Mutations in a 65-residue minibinder against an NAD(P)H-dependent oxidoreductase from Pseudomonadota

The target is an NAD(P)H-dependent oxidoreductase from Pseudomonadota, or possibly one domain of it: MEILAISGSARLASTNTALLRSVATHSPPDIHVSLFDGLAGLPVFSPDLEVEPLPQAVADFVARIRDCDGIILSCPEYVRAIPGGLKNAIDWLVSRDEIVQKPIALMHASHRGDDMLMQLRLVLTTVSTRFADQIFLRFELMKKSPDEIAFLLSRSEHKAAIESYLHRFEEFCRDERMAARQKSTQSPFFS
The starting binder is a 65-residue minibinder: SLLGLSDEDALRIVRLYLERYQNLPLPFSVEFIDRDGNRVIIRAEPGRIEIVVETPDGTVYIYRR

Structure prediction before any mutation:
């Protein structure tokens, strides 16, 4: 299973990137987590540029989205909102088929950012029919170095929380019926 | 789901997470949604632990030690 981890920060030394590196480090052998940190390289979205051939950085990003089985997002809150670089990346995907049924789940690296998380959940529900709002993991990692984050997240129950999150997300990715949220057993049309 | 948990069920959930997290290196904070849909927040500092469990129906249970 191929999981694409997207850090919403353009900075390589961000807490969000360090969180996602620990997720990749602690992934089970059958779950391959790879990081995408190229948001700063994407041009500003314009509908006028949505013609083939796409800008190369956009084409590469779209290919990463197409080829993965699921996406994990973690981003900071900037000015109570989604960071502009992440929103720009999402804008490039909004008209495309690659995102529509792509499984997506969130992580977060701060005790703050609830305004951003609320907005991001709305955006992700809009662009994907398979946003897994029920799969979520948050740590308080502000003011910690990447090495401190790696040490903290290697501890037994924190490592187990990451592993549990990844197994739940793997289940979600494999079960196409999960897009319906498992509420449909009260439908009058049983199979 | 609109299931209201009994106070006994809520205490069982809090006890489970307390047992799992109370001996981890301090300080830490973690939040997740468990398989039953409960939003669980654990905040731990030297001499203090707080566990918040919000059930799917929106009922909030808070444990502090």
């Amino acid at each position: 299973m191929e999981i694409l981890a997207i850090s919403g920060s353009a900075r390589l030394a961000s807490t969000n990137t360090a969180l996602l590196r620990s997720v990749a480090t602690h992934s089970p052998p059958d779950i391959h987590v790879s990081l995408f940190d190229g948001l700063a390289g994407l041009p500003v979205f314009s509908p006028d540029l949505e013609v083939e051939p796409l800008p190369q950085a956009v084409a590469d990003f779209v290919a990463r989205i197409r080829d993965c089985d699921g996406i994990i997002l973690s981003c900071p809150e900037y000015v109570r909102a989604i960071p502009g670089g992440l929103k720009n990346a999402i804008d490039w995907l909004v008209s495309r088929d690659e995102i529509v049924q792509k499984p997506i789940a969130l992580m977060h690296a701060s005790h703050r950012g609830d305004d951003m998380l609320m907005q991001l959940r709305l955006v992700l529900t809009t662009v994907s029919t398979r946003f897994a709002d029920q799969i979520f993991l948050r740590f308080e990692l502000m003011k910690k170095s990447p090495d401190e984050i790696a040490f903290l997240l290697s501890r037994s129950e924190h490592k187990a929380a990451i592993e549990s999150y990844l197994h739940r997300f793997e289940e979600f990715c494999r079960d196409e019926r999960m897009a319906a949220r498992q509420k449909s057993t009260q439908s009058p049309f049983f199979s | 789901s609109l299931l209201g948990l009994s106070d006994e069920d809520a205490l069982r959930i809090v006890r489970l997470y307390l047992e799992r997290y109370q001996n981890l290196p301090l300080p830490f904070s973690v939040e997740f949604i468990d398989r039953d849909g409960n939003r669980v927040i654990i905040r731990a500092e030297p001499g203090r632990i707080e566990i918040v469990v919000e059930t799917p129906d929106g009922t909030v249970y808070i444990y502090r030690r």

The stretch of target that concerned us has two parts. One is a strand, F136, L137, R138, F139 and E140, with D133 and Q134 in the loop before it. The other is helical, running from F151 and L152 past the loop residue R155 to S156, E157, H158, A160, A161, S164, R168 and E171. It is a mixed surface, with greasy patches broken up by both positive and negative charges. The binder offers a first helix, a short loop around residues 24 and 25, and a first strand covering roughly residues 28 to 34. Both the structures and the binding effects described here were computed; nothing was measured. The modelling could not place the starting design on the target with any confidence, so its contacts are unknown. Below, "the parent" means the best design at that point, and every variant was built from it.

The first mutation was E31F, in the first strand of the binder. What E31 touched could not be said, because the parent had no dependable pose. Taken alone, the E31F variant was predicted to bind the target less tightly than the parent, which was kept. The variant could not be placed reliably either, so no contact explains the result. The loss of a negative charge is one possible reason.

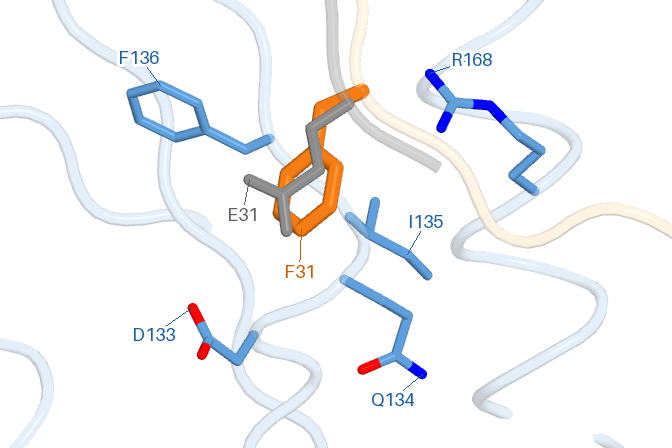
Close-up of E31F, with the old side chain in gray, the new one in orange and target residues, including Q134, F136 and R168, in blue; the old binder is laid onto the new pose. Only one of the repeated predictions is pictured each time, with dashes for its possible hydrogen bonds; the text follows the consensus of the predictions, so the two can differ.

Next came R20H, near the end of the binder's first helix. The contacts of R20 were again unknown. With R20H in place, the target was predicted to be engaged about as well as by the parent, and the parent stayed. Histidine is smaller than arginine and less firmly charged, but without a trustworthy pose there was nothing to say about what it did at the interface.

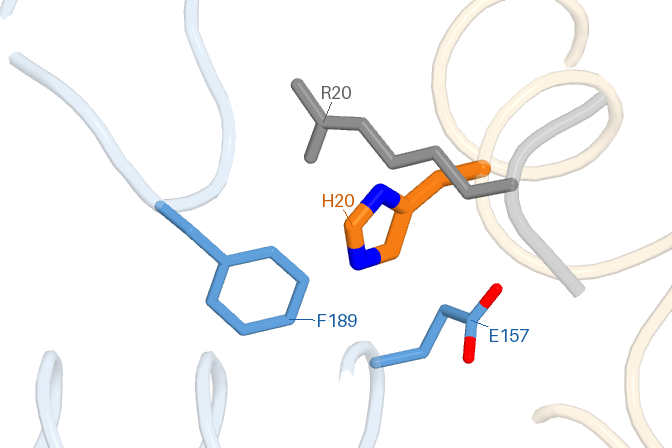
Close-up of R20H, with target residues E157 and F189 drawn.

The third variant carried I42V, in the binder's second strand. No target contact could be assigned to I42 beforehand. The predicted interface of I42V was likely worse than that of the parent, which was retained. The new valine had no reliable contacts to report, so the interface does not explain the drop. Valine is slightly smaller than isoleucine, and poorer packing within the binder itself is a possibility, no more.

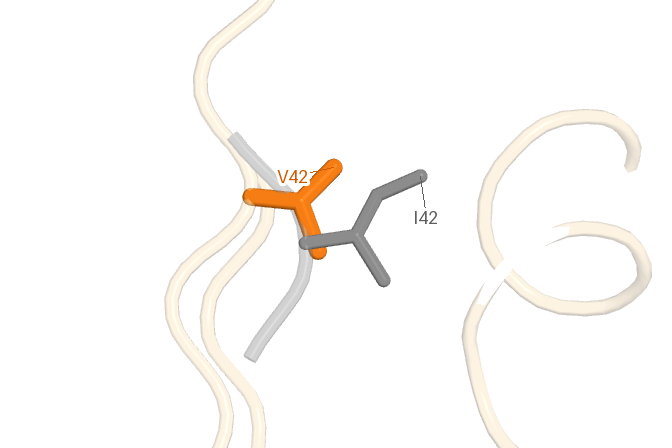
Close-up of I42V, where no target residue lies close enough to be drawn.

R20E returned to the first helix and reversed the charge at position 20. The contacts of the arginine were still undefined. The modelling estimated that R20E diminished binding, and the parent stood. The glutamate could not be placed with confidence. The switch from positive to negative is the obvious chemical difference, and may be why the variant fared worse.

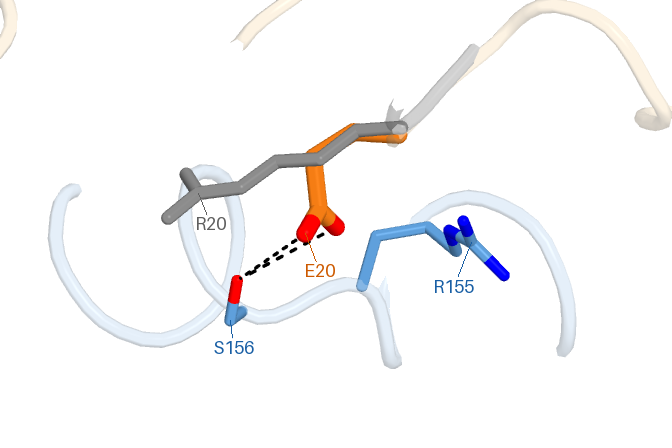
Close-up of R20E, with target residues R155 and S156 drawn and the old binder laid onto the new pose.

E31N replaced the strand glutamate with a neutral amide of similar shape. As before, E31 had no contacts that could be trusted. The E31N variant was predicted to bind the target less avidly than the parent, so it was not carried forward. Its pose was uncertain too. Asparagine keeps the polarity but not the charge, which fits the idea that the charge matters here without proving it.

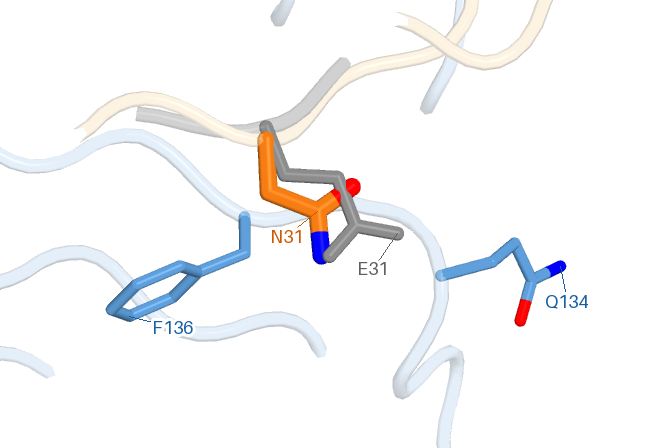
Close-up of E31N, with target residues Q134 and F136 drawn and the old binder laid onto the new pose.

E31V put a branched, greasy side chain at the same position, again starting from a glutamate whose partners were unknown. Taken alone, this variant was expected to bind less tightly than the parent, which remained in place. No reliable contacts emerged for V31. Valine, too, lacks the negative charge, so the same tentative explanation applies.

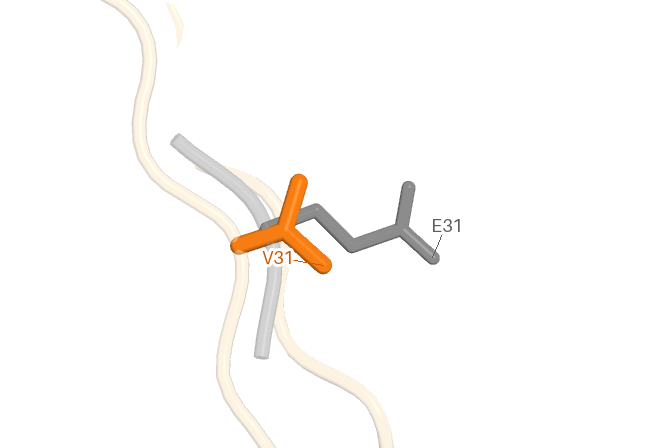
Close-up of E31V, with the old binder laid onto the new pose and no target residue close enough to be drawn.

L24S changed the loop that joins the first helix to the first strand. The contacts of L24 could not be determined. With L24S in place, the target was predicted to be engaged better than by the parent, and the variant became the new parent. This time position 24 could be placed: S24 rested against the target's E157 and formed a hydrogen bond with it. A small polar side chain can satisfy a glutamate in a way leucine cannot, which probably helped.

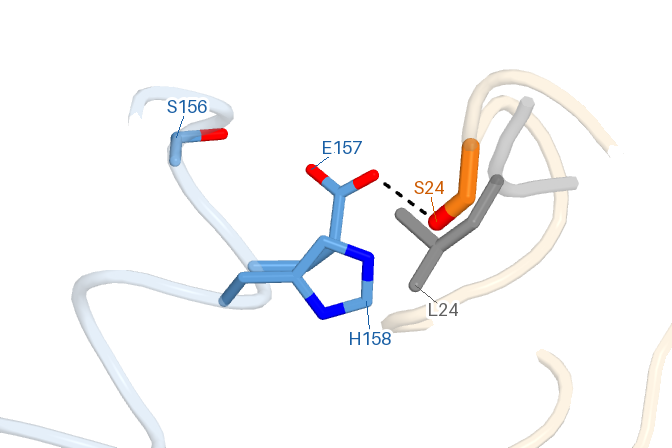
Close-up of L24S, with target residues S156, E157 and H158 drawn.

D34W was made at the far end of the first strand. In the parent, D34 made only slight contact with the target's R168. The predicted interface of D34W was likely far worse than the parent's, and the parent was kept. The tryptophan could not be placed confidently. A small acid near an arginine had given way to a large, neutral aromatic, and the lost charge may have contributed.

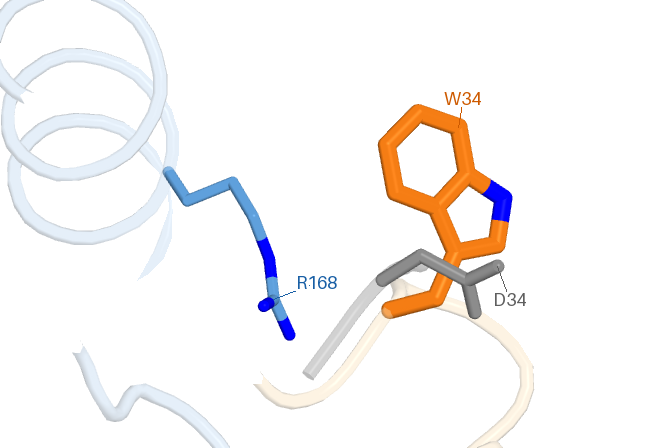
Close-up of D34W, with target residue R168 drawn.

S24H came back to the loop, where S24 was hydrogen-bonded to E157 and lay against it. The modelling estimated that S24H diminished binding by a large margin, so the serine stayed. No dependable contacts remained at position 24. Histidine is polar and could in principle pair with a glutamate, so its greater bulk is the likelier problem.

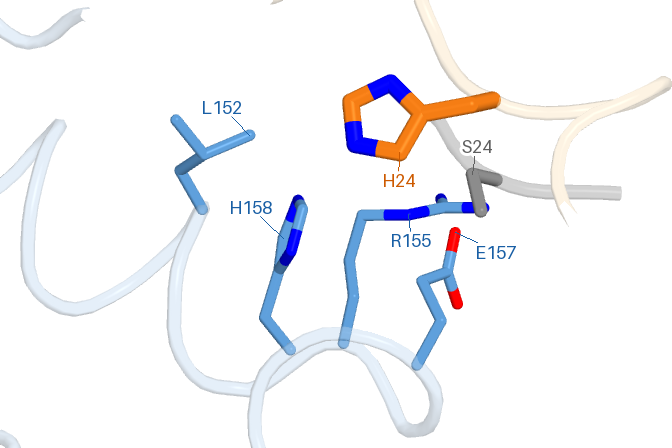
Close-up of S24H, with target residues L152, R155, E157 and H158 drawn.

F32W exchanged one aromatic for a larger one in the first strand. F32 had only grazed F136 and L137 on the target. The F32W variant was predicted to bind the target more avidly than the parent, and it became the new parent. W32 now lay firmly against L137. The broader ring probably covered more of that leucine's greasy surface.

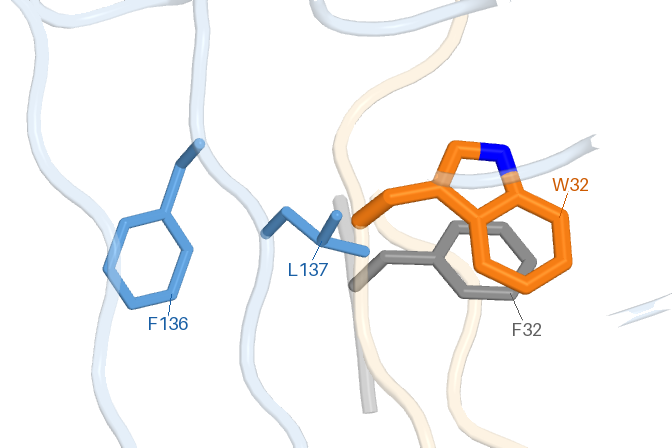
Close-up of F32W, with target residues F136 and L137 drawn.

S24T added a single methyl group to the loop serine, which was still in contact with E157 and hydrogen-bonded to it. Taken alone, the S24T variant was predicted to bind less tightly than the parent, which was kept. Yet T24 held the same hydrogen bond and lay against the same glutamate, so the listed contacts do not account for the loss. The extra bulk is the only plain suspect.

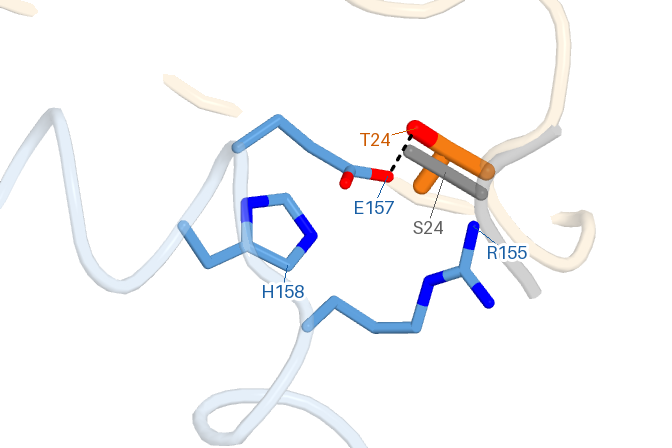
Close-up of S24T, with target residues R155, E157 and H158 drawn.

S24R placed a long, positively charged side chain at that same spot beside E157. With S24R in place, the target was predicted to be engaged far worse than by the parent, so the serine was retained again. The arginine had no reliable pose. Opposite charge alone evidently did not rescue the variant in the modelling, and size may again have been the difficulty.

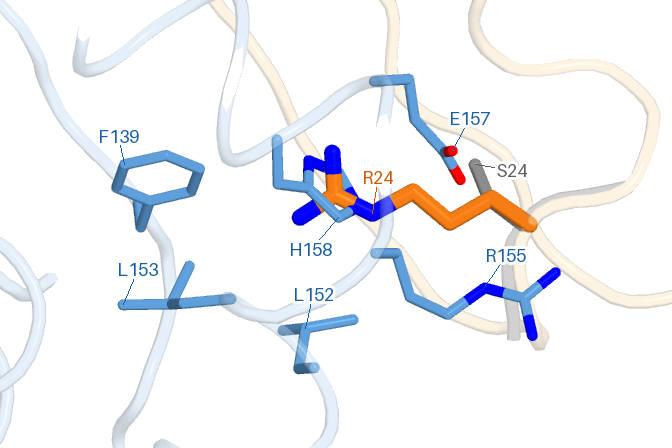
Close-up of S24R, laid onto the earlier design's pose, with target residues including F139, R155, E157 and H158 drawn.

R20N shortened the helix side chain at position 20 and removed its charge. In the parent, R20 lay against E157. The predicted interface of R20N was likely far better than the parent's, and the variant became the new parent. N20 itself only brushed S156 and E157. The larger changes were elsewhere: I13 now packed against A160 and A161, and L16 against E157, while Y21 lost its contacts with E157 and H158, and S24 no longer pressed on E157. A shorter, neutral side chain may have let the helix settle differently, though that is an inference.

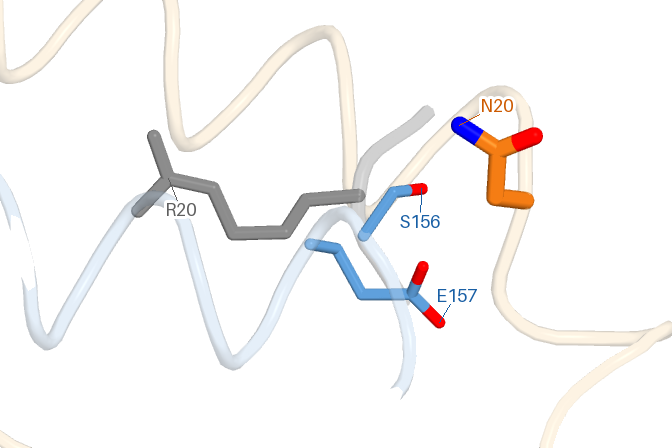
Close-up of R20N, with target residues S156 and E157 drawn and the old binder laid onto the new pose.

N23E introduced an acid at the end of the first helix, where N23 had made light contact with the target's R155. The modelling estimated that N23E left binding about the same, and the parent stayed. E23 did form a salt bridge with R155. Exposed salt bridges often gain little, because both charges must give up water to form them, and that may be the case here.

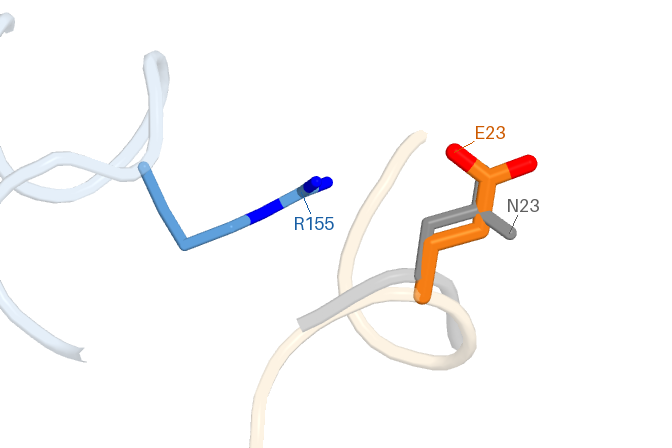
Close-up of N23E, with target residue R155 drawn.

N20Q lengthened the new asparagine by one carbon while keeping its amide. N20 had been in light contact with S156 and E157. The N20Q variant was predicted to bind the target about as well as the parent, which was kept. Q20 brushed the same two residues. The two side chains are close chemical relatives, so similar behavior is unsurprising.

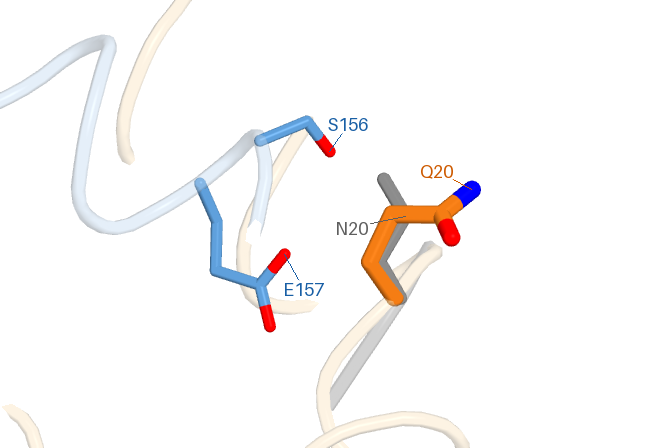
Close-up of N20Q, with target residues S156 and E157 drawn.

I33D put a charge into the first strand. I33 packed against F136, paired with it backbone to backbone, and made a further hydrogen bond to R168 through its own backbone. Taken alone, the I33D variant was predicted to bind less tightly than the parent, which was retained. D33 kept the backbone pairing, and its side chain added a hydrogen bond to the backbone of F136, but it now packed on I135, and the bond to R168 was gone. A charged group is a poor substitute for a greasy one beside phenylalanine, which probably outweighed the gain.

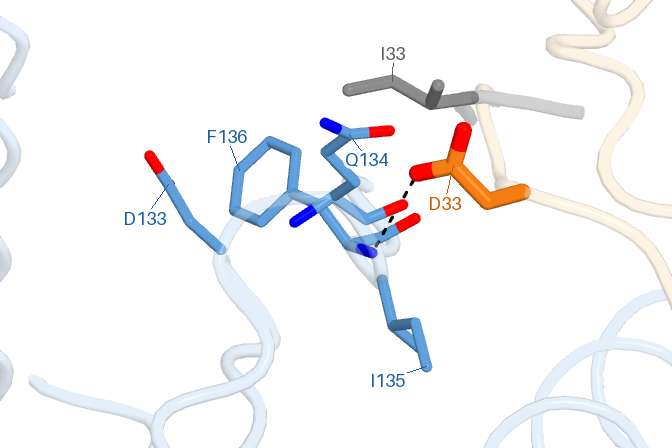
Close-up of I33D, with target residues D133, Q134, I135 and F136 drawn.

E31Y tested a large aromatic at position 31. In the parent, E31 could now be placed: it packed on R138, paired with it backbone to backbone, and formed a salt bridge with it. With E31Y in place, the target was predicted to be engaged far worse than by the parent, so the glutamate stayed. Y31 packed on F136 instead, and all the contacts with R138 were lost. Tyrosine cannot supply the negative charge that R138 had been paired with, which is the likeliest reason.

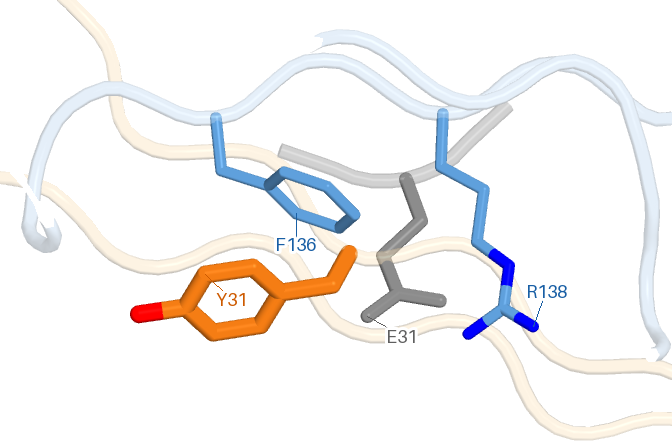
Close-up of E31Y, with target residues F136 and R138 drawn.

P25M was made in the loop, where P25 packed on F151, L152 and R155. The predicted interface of P25M was likely equal to that of the parent, which was kept. M25 still covered F151 and L152, but traded R155 for E148. Both side chains are greasy, which may be why the exchange cost nothing.

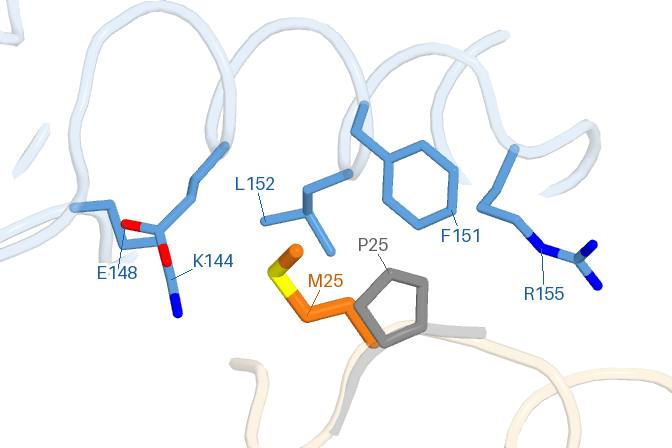
Close-up of P25M, with target residues K144, E148, F151, L152 and R155 drawn.

The best design overall was therefore the parent carrying L24S+F32W+R20N, predicted to bind far better than the starting design: SLLGLSDEDALRIVRLYLENYQNSPLPFSVEWIDRDGNRVIIRAEPGRIEIVVETPDGTVYIYRR

Its pose was modelled with confidence. The first strand ran beside the target's strand, with S29, E31 and I33 paired backbone to backbone with E140, R138 and F136. V30 and W32 packed on F139 and L137. On the helix, D9 was hydrogen-bonded to S164, I13 sat on A160 and A161, L16 packed on E157, and Y17 touched E157 and H158, with a hydrogen bond to the latter. S24 kept its hydrogen bond to E157, P25 covered F151, L152 and R155, and F28 packed on H158. R35 formed a salt bridge with E171, although it also lay close to the like-charged R168.

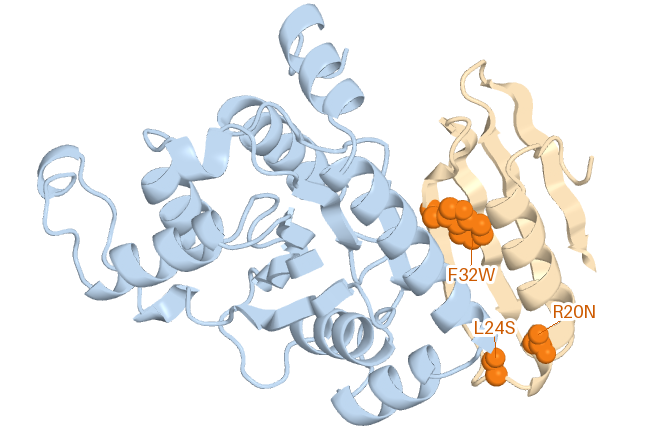
The whole final complex, with the target in pale blue, the binder in pale orange and the side chains that differ from the start shown as orange spheres.

What, then, does this target want from a binder? The predictions favor a strand laid along F136 to E140, with side chains matched to what each one meets. Position 31 should stay a glutamate, facing R138: phenylalanine, asparagine, valine and tyrosine were all predicted to be worse, and all lack the charge. Position 32 favors a broad aromatic, with tryptophan ahead of phenylalanine over L137. Position 33 favors a greasy side chain beside F136, and aspartate there was a predicted loss. At position 34, the predictions warn against replacing the small acid near R168 with tryptophan.

In the loop, position 24 favors serine beside E157. Leucine, threonine, histidine and arginine were all predicted to be worse, so anything bulkier is best avoided, even when it can still form the hydrogen bond. Position 25 seems to need only a greasy side chain over F151 and L152, since proline and methionine came out level.

On the helix, position 20 favors a neutral amide, either asparagine or glutamine. Arginine was predicted to be far worse than asparagine; histidine merely matched arginine, and glutamate fell below it, though those two were tried in an earlier parent. Position 23 tolerates either asparagine or glutamate, so a new salt bridge with R155 should not be counted on for a gain. I13 and L16 appear to carry much of the helix's contact and look worth keeping greasy, but neither was mutated, so that rests on the modelled contacts alone. Finally, I42 is best left as isoleucine, for reasons the interface does not show.